Client: The target is an acyltransferase from the Terrabacteria group, possibly just one domain of it: MLMRIGGGLGRRVRLFWARLRFPRARFGAACDVRSGLRLRLGPGASADFGPRCVLDNDLTIECTGRLEVGARTIFGHHCTLAACESVDIGEDCLIAEMVSIRDHDHCFDRLDVPTRDQGAAVAPVRIGRNVWLGTKVTVTKGVCIGDNAVVGANAVVTRDIPANAVAVGIPARVVRMREEA

The starting minibinder is: SFKEYFLALGFSEEDYEEFMKRQAAYAKAKKNPSGDEKDKERLKEMEELMKEFDEIVEEYKKLMKEAKKQ

Predicted starting complex, target first:
């Protein structure tokens, strides 16, 4: 367990630890990496966190492709990220706790083969800037979420969400646009 | 000692061993700087990591001196 050092020194110690333990990942200046980070990078994979990101407790990240996160994006505790090909998240995002983002799913086109034996489909995920994903949101493969979008808690995002949209539900559907006063 | 600061900051024995392994690799690579571009990138990353640790230790020493005065 890392020493309990308050304020700015504590954050620096945790960031140093992260850079020591995950040398193939990049953590930008002043990132706040909390406890319990589980980051697995496959051969040739990359993970890049922009400056001033917050990685709250117990993030689980598996990356065999490319993960990029823009500056000042905040992940709440217990988020799960899985990037087989690519996951891009913009700057200034609020990713609430227990959010799941992955760019792949099992194939299940055949009834005569167990699902576990049908391989996986992969499609990149892109999340724009200034996006708010509520607690326990699930983002599935191939989804593009536009800038400034808001996704309500517990939503399951299976289709693209336009910029400035507010989307809710399972599956997520746009209920309004933020430009409307 | 160096190891004592490392452990006092809350790092594990395993963290220390990893740091020392990378420090040894850095020293070796610095002695032969004509490596390929990947080796140069690794060397720069190691240099930054070592600089960061030195700064952390200096900040820690300052905090300990201030606590001792009170």
């Amino acid at each position: 367990m890392l020493m309990r050092i308050g304020g700015g020194l504590g954050r620096r110690v945790r960031l140093f630890w992260a850079r020591l333990r995950f040398p193939r990942a990049r953590f930008g200046a002043a990132c706040d990496v909390r406890s319990g980070l589980r980051l697995r990078l496959g051969p040739g994979a990359s993970a890049d966190f922009g400056p001033r990101c917050v990685l709250d407790n117990d993030l689980t990240i598996e990356c065999t492709g490319r993960l990029e996160v823009g500056a000042r994006t905040i992940f709440g505790h217990h988020c799960t990220l899985a990037a087989c090909e690519s996951v891009d998240i913009g700057e200034d995002c609020l990713i609430a706790e227990m959010v799941s983002i992955r760019d792949h799913d099992h194939c299940f086109d055949r009834l005569d083969v167990p699902t576990r034996d049908q391989g996986a489909a992969v499609a990149p995920v892109r999340i724009g800037r200034n996006v708010w994903l509520g607690t326990k949101v699930t983002v599935t493969k191939g989804v593009c979420i536009g800038d400034n979008a808001v996704v309500g808690a517990n939503a399951v995002v299976t289709r693209d969400i336009p910029a400035n949209a507010v989307a809710v539900g399972i599956p997520a559907r746009v209920v309004r646009m933020r430009e409307e006063a | 000692s160096f190891k004592e600061y490392f452990l006092a900051l809350g790092f594990s024995e395993e963290d220390y061993e990893e740091f020392m392994k990378r420090q040894a690799a850095y020293a070796k690579a610095k002695k032969n700087p004509s490596g390929d571009e990947k080796d140069k990138e690794r060397l720069k990353e190691m240099e930054e990591l070592m600089k960061e640790f030195d700064e952390i230790v200096e900040e820690y020493k300052k905090l300990m001196k201030e606590a001792k005065k009170q």

Consultant: All the structures and binding effects discussed here are computed predictions rather than measurements.

Client: What does p.Glu18Ile do? This glutamate in the binder's second helix rests against target Leu20.

Consultant: It is predicted to boost binding, and the variant becomes the baseline. Ile18 keeps the Leu20 contact and also meets target Arg21. Elsewhere, binder Leu49 reaches target Leu20, and binder Glu59 pairs with target Arg12. A nonpolar side chain probably suits the greasy leucine better than a charged one.

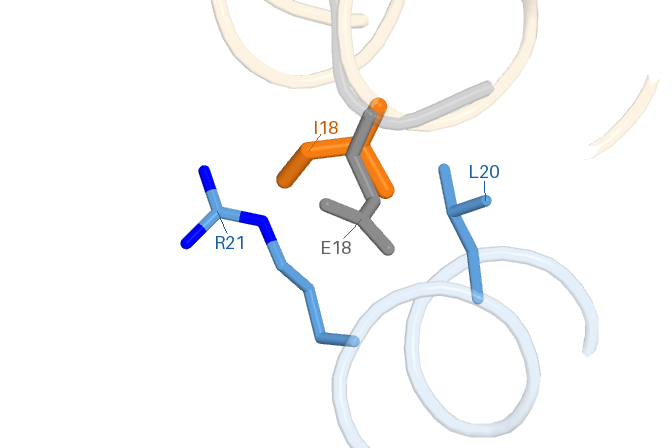
The p.Glu18Ile site beside target Leu20 and Arg21, with the old side chain gray, the new one orange and target residues blue. Only one of the repeated predictions is pictured each time, with dashes for its possible hydrogen bonds; the discussion ignores those that don't recur across predictions.

Client: How about p.Leu9Tyr/p.Arg22Gln? Binder Leu9, in the first helix, grazes target Leu2, Ile5 and Val13, while binder Arg22 hydrogen-bonds to the backbone of target Arg19 and Leu20.

Consultant: Predicted affinity falls sharply, so the baseline stands. The variant cannot be placed reliably on the target. Tyrosine may be too bulky, or the shorter glutamine may miss the backbone, but their effects cannot be separated.

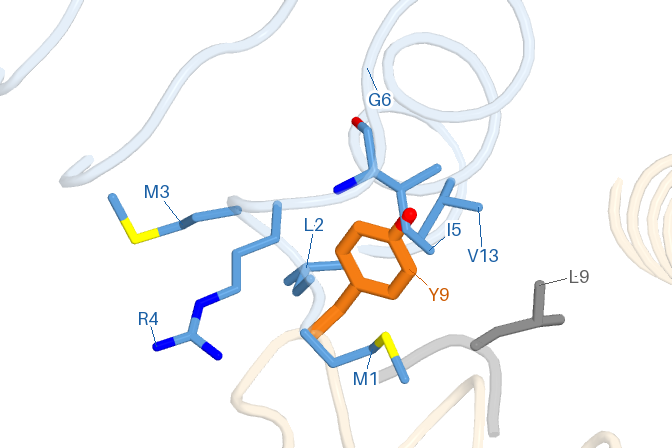
The p.Leu9Tyr site near target Leu2, Ile5 and Val13, with the variant laid onto the baseline's pose.

Client: And p.Leu9Arg/p.Ile56Phe? Besides Leu9's light contacts, this affects binder Ile56, in the third helix, which nestles against target Leu9, Arg12, Val13 and Phe16.

Consultant: This is expected to be a much weaker binder and is dropped. Again, no dependable binding arrangement emerges. Both variants replacing binder Leu9 fare badly, hinting that it matters, though a rigid ring at 56 could also crowd the interface.

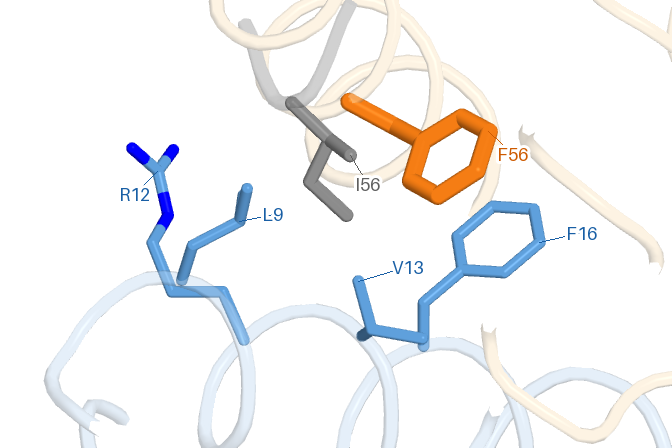
The p.Ile56Phe site with target Leu9, Arg12, Val13 and Phe16, the variant overlaid on the baseline's pose.

Client: What about p.Arg22Ser/p.Tyr60Lys? Arg22 makes those backbone hydrogen bonds, and Tyr60, in the third helix, leans on target Leu9.

Consultant: Computed binding goes down, and neither mutation is kept. Ser22 touches target Leu20 without the hydrogen bonds, and Lys60 only skims target Leu9 and Val13. The binder repositions: its Phe6, Phe11 and Phe19 leave target Phe16, while its Phe6, Asp15 and Ile18 meet target Trp17. Uncovering Phe16 is a plausible cost, whichever mutation causes it.

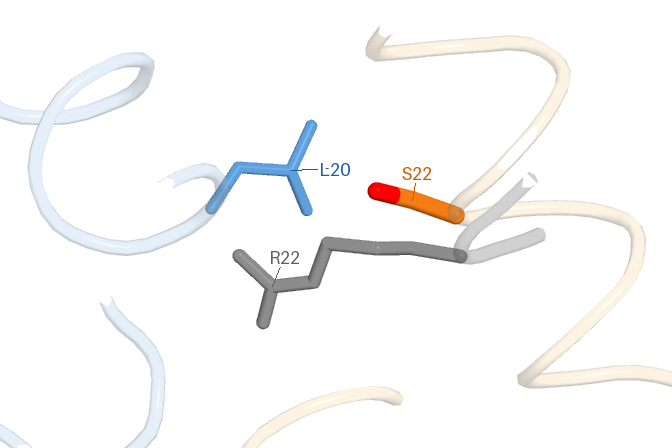
The p.Arg22Ser site beside target Leu20, with the old binder laid onto the new pose.

Client: What happens with p.Lys31Ala/p.Phe53Leu? Lys31, in the second helix, has no lasting contact with the target, while Phe53, in the third, sits against target Phe16.

Consultant: Predicted affinity rises, and both mutations enter the baseline. Leu53 still meets Phe16, and Ala31 stays off the interface. Binder Glu59 loses its salt bridge to target Arg12, and binder Leu63 leaves target Leu9, so the contacts do not explain the gain. Leucine may fit more comfortably, or alanine may steady its helix.

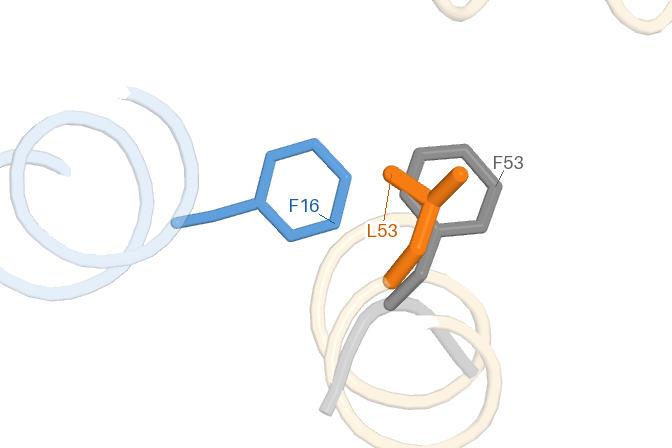
The p.Phe53Leu site against target Phe16.

Client: How does p.Gly10Ile fare? This glycine, in the loop after the binder's first helix, brushes target Met1 and Leu2.

Consultant: It is predicted to diminish binding greatly and is left out. Ile10 reaches target Val13, but binder Phe11 loses that contact, and binder Glu14 loses its salt bridge to target Arg21. New contacts from binder Phe6, Asp15 and Arg22 apparently do not compensate. Glycine allows backbone angles that isoleucine resists, so the loop probably distorts.

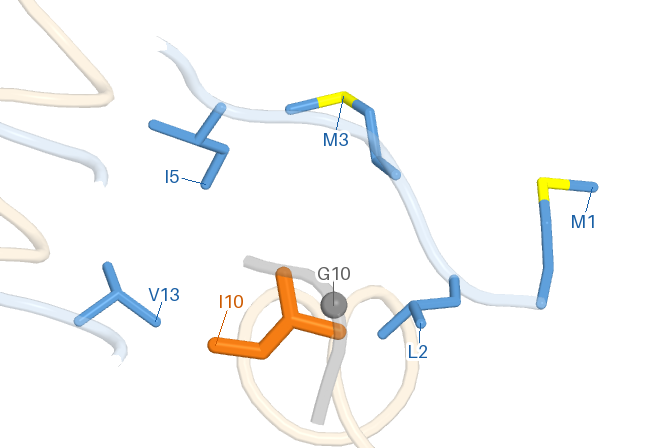
The p.Gly10Ile site near target Met1, Leu2 and Val13.

Client: And p.Phe19Tyr/p.Val57Ile? Phe19, in the second helix, lies against target Phe16 and Leu20, whereas Val57, in the third, makes no persistent target contact.

Consultant: The variant is expected to be a stronger binder and takes over as the baseline. Tyr19 keeps both contacts, and Ile57 stays clear of the target. With no new partners, the cause is uncertain. Tyrosine preserves the aromatic ring, and isoleucine might fill the binder's own core better, but neither can be credited alone.

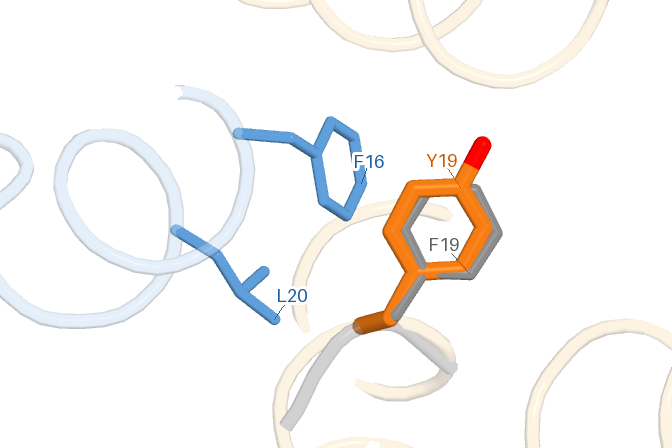
The p.Phe19Tyr site with target Phe16 and Leu20.

Client: What of p.Leu49Ile/p.Glu52Lys, both in the third helix? Leu49 touches target Phe16, Arg19 and Leu20, and Glu52 forms a salt bridge with target Arg12.

Consultant: Computed binding goes down steeply, leaving the baseline in place. No trustworthy complex is predicted. Lysine would face Arg12 with a like charge, and isoleucine, which branches nearer the backbone, may fit poorly in leucine's place. Either could be responsible.

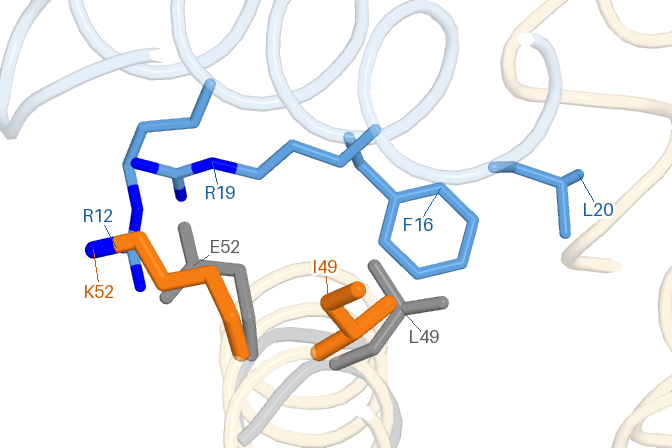
The p.Leu49Ile/p.Glu52Lys sites with target Arg12, Phe16, Arg19 and Leu20, the variant overlaid on the baseline's pose.

Client: What does p.Glu45Gln/p.Tyr60Leu do? Glu45, in the third helix, pairs with target Arg26, and Tyr60 now only grazes target Leu9.

Consultant: Predicted affinity holds about level, so the baseline is retained. Gln45 gives up the salt bridge and skims target Pro23 and Ala25, while Leu60 brushes target Met3 and Ile5. Both positions seem peripheral enough to accept these substitutions.

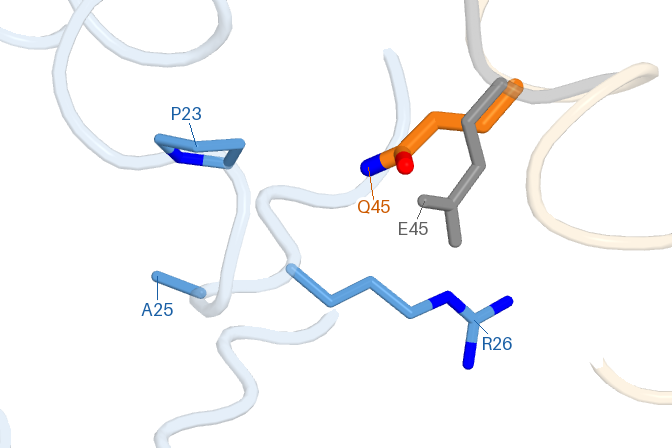
The p.Glu45Gln site near target Pro23, Ala25 and Arg26.

Client: How about p.Ile56Leu? Ile56 lies among target Leu9, Arg12, Val13 and Phe16.

Consultant: Computed binding is essentially unchanged, and Ile56 stays. Leucine loses target Leu9 but keeps the other three, while binder Glu52 gains contact with target Phe16. An aliphatic side chain of the same size seems to serve equally well.

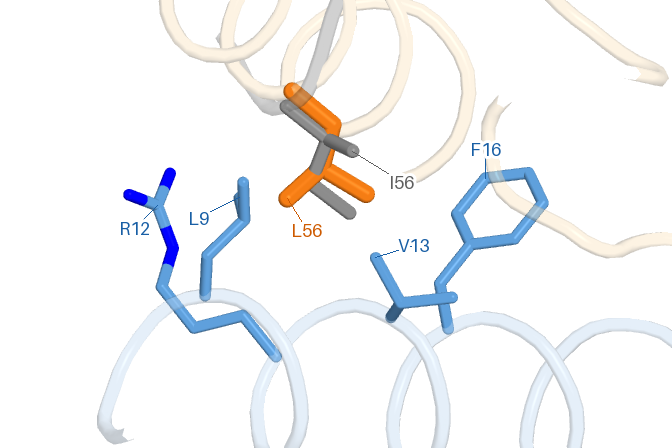
The p.Ile56Leu site with target Leu9, Arg12, Val13 and Phe16.

Client: And p.Asp15Ser/p.Glu45Phe? Asp15, in the second helix, hydrogen-bonds to target Trp17 and forms a salt bridge with target Arg21. Glu45 pairs with target Arg26.

Consultant: Predicted affinity falls a long way, and the variant is set aside. Ser15 merely touches Trp17, and Phe45 lies on target Arg19 and Pro23. Binder Glu14 and Ile18 both lose Arg21, and binder Arg22 loses its bond to the Arg19 backbone. Since the charge at 45 appeared dispensable, losing Asp15 is the likelier cause, though the added ring may contribute.

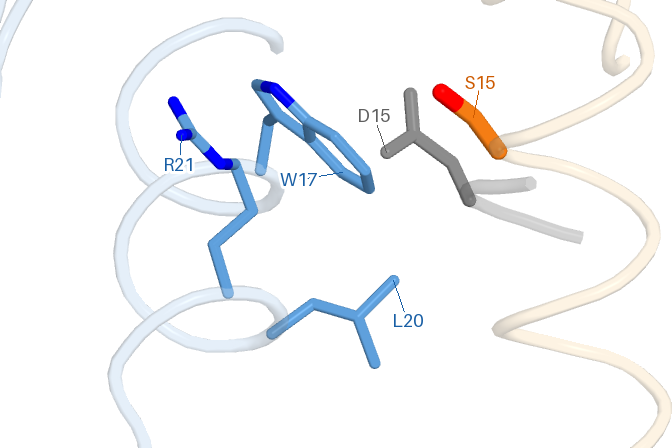
The p.Asp15Ser site with target Trp17, Leu20 and Arg21.

Client: What about p.Glu45Gln/p.Ile56Met? These replace the partner of target Arg26 and the isoleucine among target Leu9, Arg12, Val13 and Phe16.

Consultant: The variant is expected to bind about as well as the baseline, which remains. Gln45 hydrogen-bonds to the backbone of target Pro23, Met56 keeps all of isoleucine's partners, and binder Leu9 settles against target Val13. Flexible, nonpolar methionine can probably mold itself to this patch.

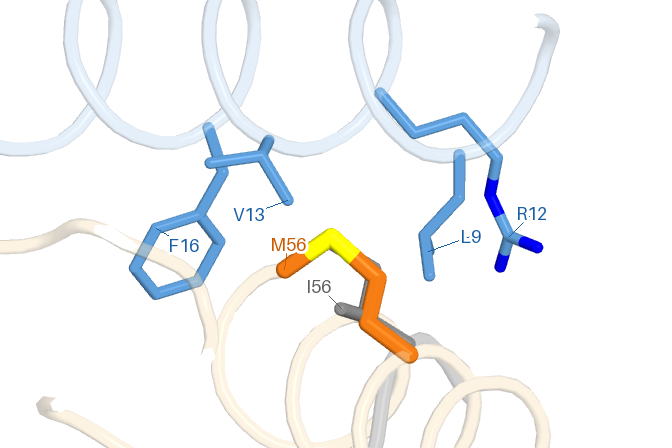
The p.Ile56Met site with target Leu9, Arg12, Val13 and Phe16.

Client: And p.Glu45Gln alone, replacing just that partner of target Arg26?

Consultant: Computed binding hardly moves, so Glu45 is kept. Gln45 lightly touches target Pro23, and binder Phe6 closes on target Phe16. The lost salt bridge seems to contribute little, perhaps because it is exposed to water.

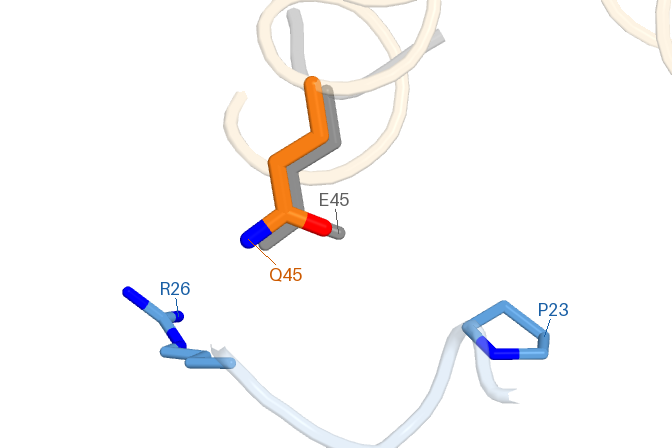
The p.Glu45Gln site near target Pro23 and Arg26.

Client: How does p.Glu14Asp/p.Asp15His fare? Both binder acids form salt bridges with target Arg21, and Asp15 also hydrogen-bonds to target Trp17.

Consultant: It is predicted to diminish binding severely and is not adopted. The shorter Asp14 loses touch with the target, and His15 rests on Trp17 without the hydrogen bond. Binder Ile18 leaves Arg21, and binder Arg22 touches target Leu20 but loses its bond to the target Arg19 backbone. Holding Arg21 probably takes both negative charge and sufficient reach.

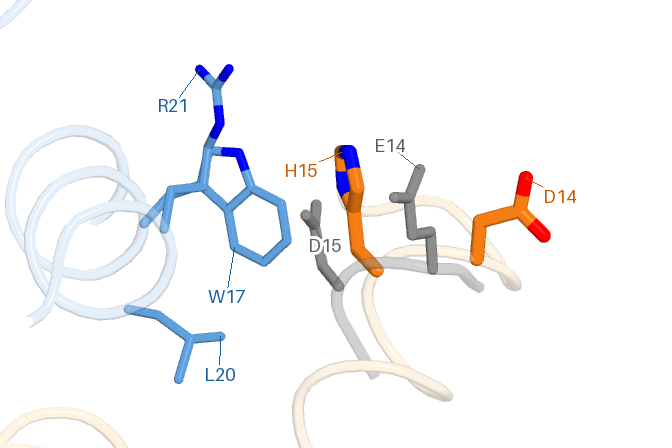
The p.Glu14Asp/p.Asp15His sites with target Trp17, Leu20 and Arg21.

Client: What does p.Lys62Arg do? Lys62, in the third helix, has no regular partner on the target.

Consultant: Predicted affinity stays about the same, as does the baseline. Arg62 finds no partner either, so exchanging positive side chains here presumably goes unnoticed by the target.

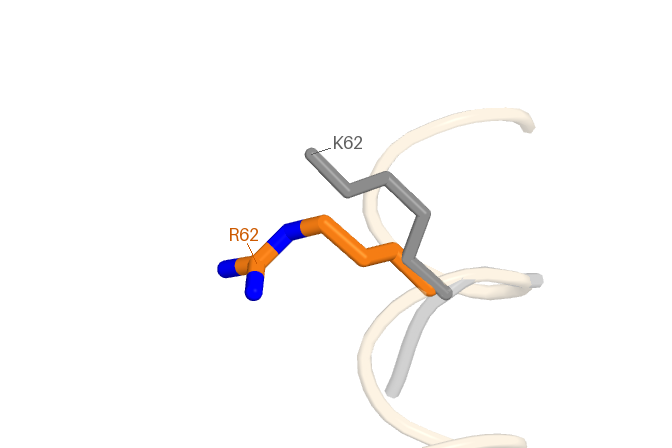
The p.Lys62Arg site, with no target residue close enough to be drawn.

Client: What about p.Phe6His/p.Phe11Met? Phe6, in the first helix, skims target Phe16 and Leu20. Phe11, in the loop, presses against target Val13, Phe16 and Trp17.

Consultant: This is expected to be a far weaker binder, so both phenylalanines stay. Met11 keeps the same partners, but His6 disengages, and binder Glu14 and Ile18 lose their hold on target Arg21. The two nonpolar rings may help position the start of the second helix, though their individual roles are unresolved.

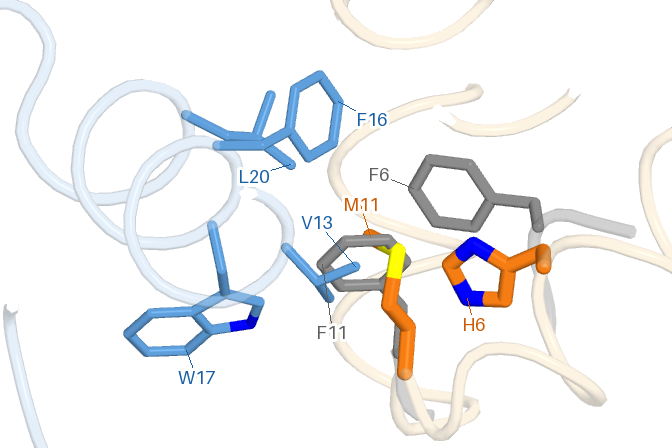
The p.Phe6His/p.Phe11Met sites with target Val13, Phe16, Trp17 and Leu20.

Client: And p.Phe11Asp/p.Glu52Gln? Phe11 covers target Val13, Phe16 and Trp17, while Glu52 pairs with target Arg12.

Consultant: Computed binding goes down heavily, and the baseline is unchanged. Asp11 abandons the hydrophobic patch for a salt bridge with target Arg21, and Gln52 hydrogen-bonds to target Arg19 instead of pairing with Arg12. Binder Glu14 and Ile18 lose Arg21, and binder Glu45 loses target Arg26. The new polar contacts probably cannot repay the lost hydrophobic cover and salt bridges.

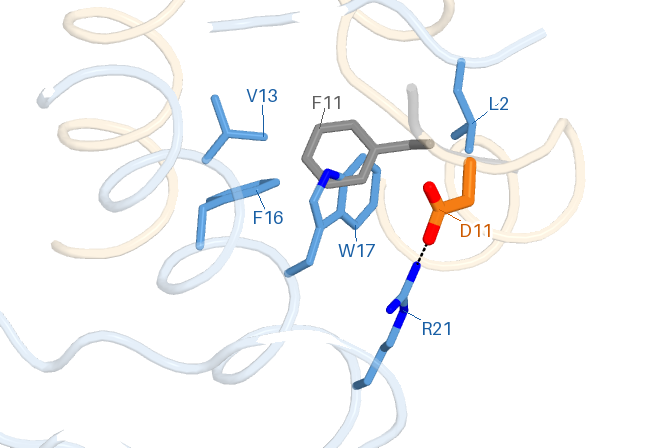
The p.Phe11Asp site with target Val13, Phe16, Trp17 and Arg21.

Client: What happens with p.Phe6His/p.Glu45Met? Phe6 lightly contacts target Phe16 and Leu20, and Glu45 pairs with target Arg26.

Consultant: Predicted affinity falls substantially, and neither mutation is carried forward. His6 again loses contact, and Met45 just brushes target Pro23. His6 features in two large losses, so suspicion falls on it, perhaps because Phe6 supports the binder's fold. However, a nonpolar residue at 45 also features in two, so methionine is not cleared.

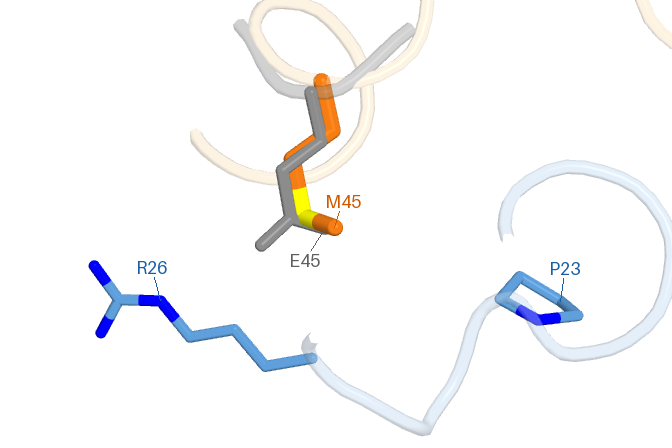
The p.Glu45Met site near target Pro23 and Arg26.

Client: Which design comes out best overall?

Consultant: The one carrying p.Glu18Ile/p.Phe19Tyr/p.Lys31Ala/p.Phe53Leu/p.Val57Ile. It is expected to be a much stronger binder than the starting design, and its interface is predicted with confidence.

Its sequence is: SFKEYFLALGFSEEDYEIYMKRQAAYAKAKANPSGDEKDKERLKEMEELMKELDEIIEEYKKLMKEAKKQ

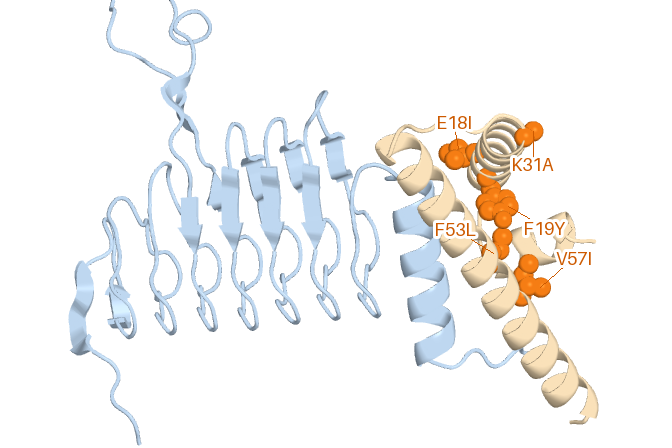
The final complex, with the target pale blue, the binder pale orange and side chains that differ from the start as orange spheres.

Client: So what does this target want from a binder?

Consultant: The predictions favor hydrophobic cover for the target's helical face around Val13, Phe16, Trp17 and Leu20. The binder supplies it through aromatic Phe11 and Tyr19 and aliphatic Ile18, Leu49, Leu53 and Ile56. Only Ile18 has a predicted gain demonstrated on its own, and leucine or methionine serves about equally at 56.

Around that center, they favor acids facing the target's arginines: binder Glu14 and Asp15 for Arg21, and binder Glu52 and Glu55 for Arg12. Binder Arg22 adds hydrogen bonds to the target backbone. Binder Glu41 and Glu45 pair with target Arg26, although glutamine does as well at 45.

The predictions argue against a bulky, branched residue in place of binder Gly10. More tentatively, since these mutations came in pairs, avoid replacing binder Phe6, Leu9, Phe11 or Arg22, removing the acids at 15 and 52, shortening Glu14, or placing isoleucine at 49, phenylalanine at 56 or a nonpolar side chain at 45.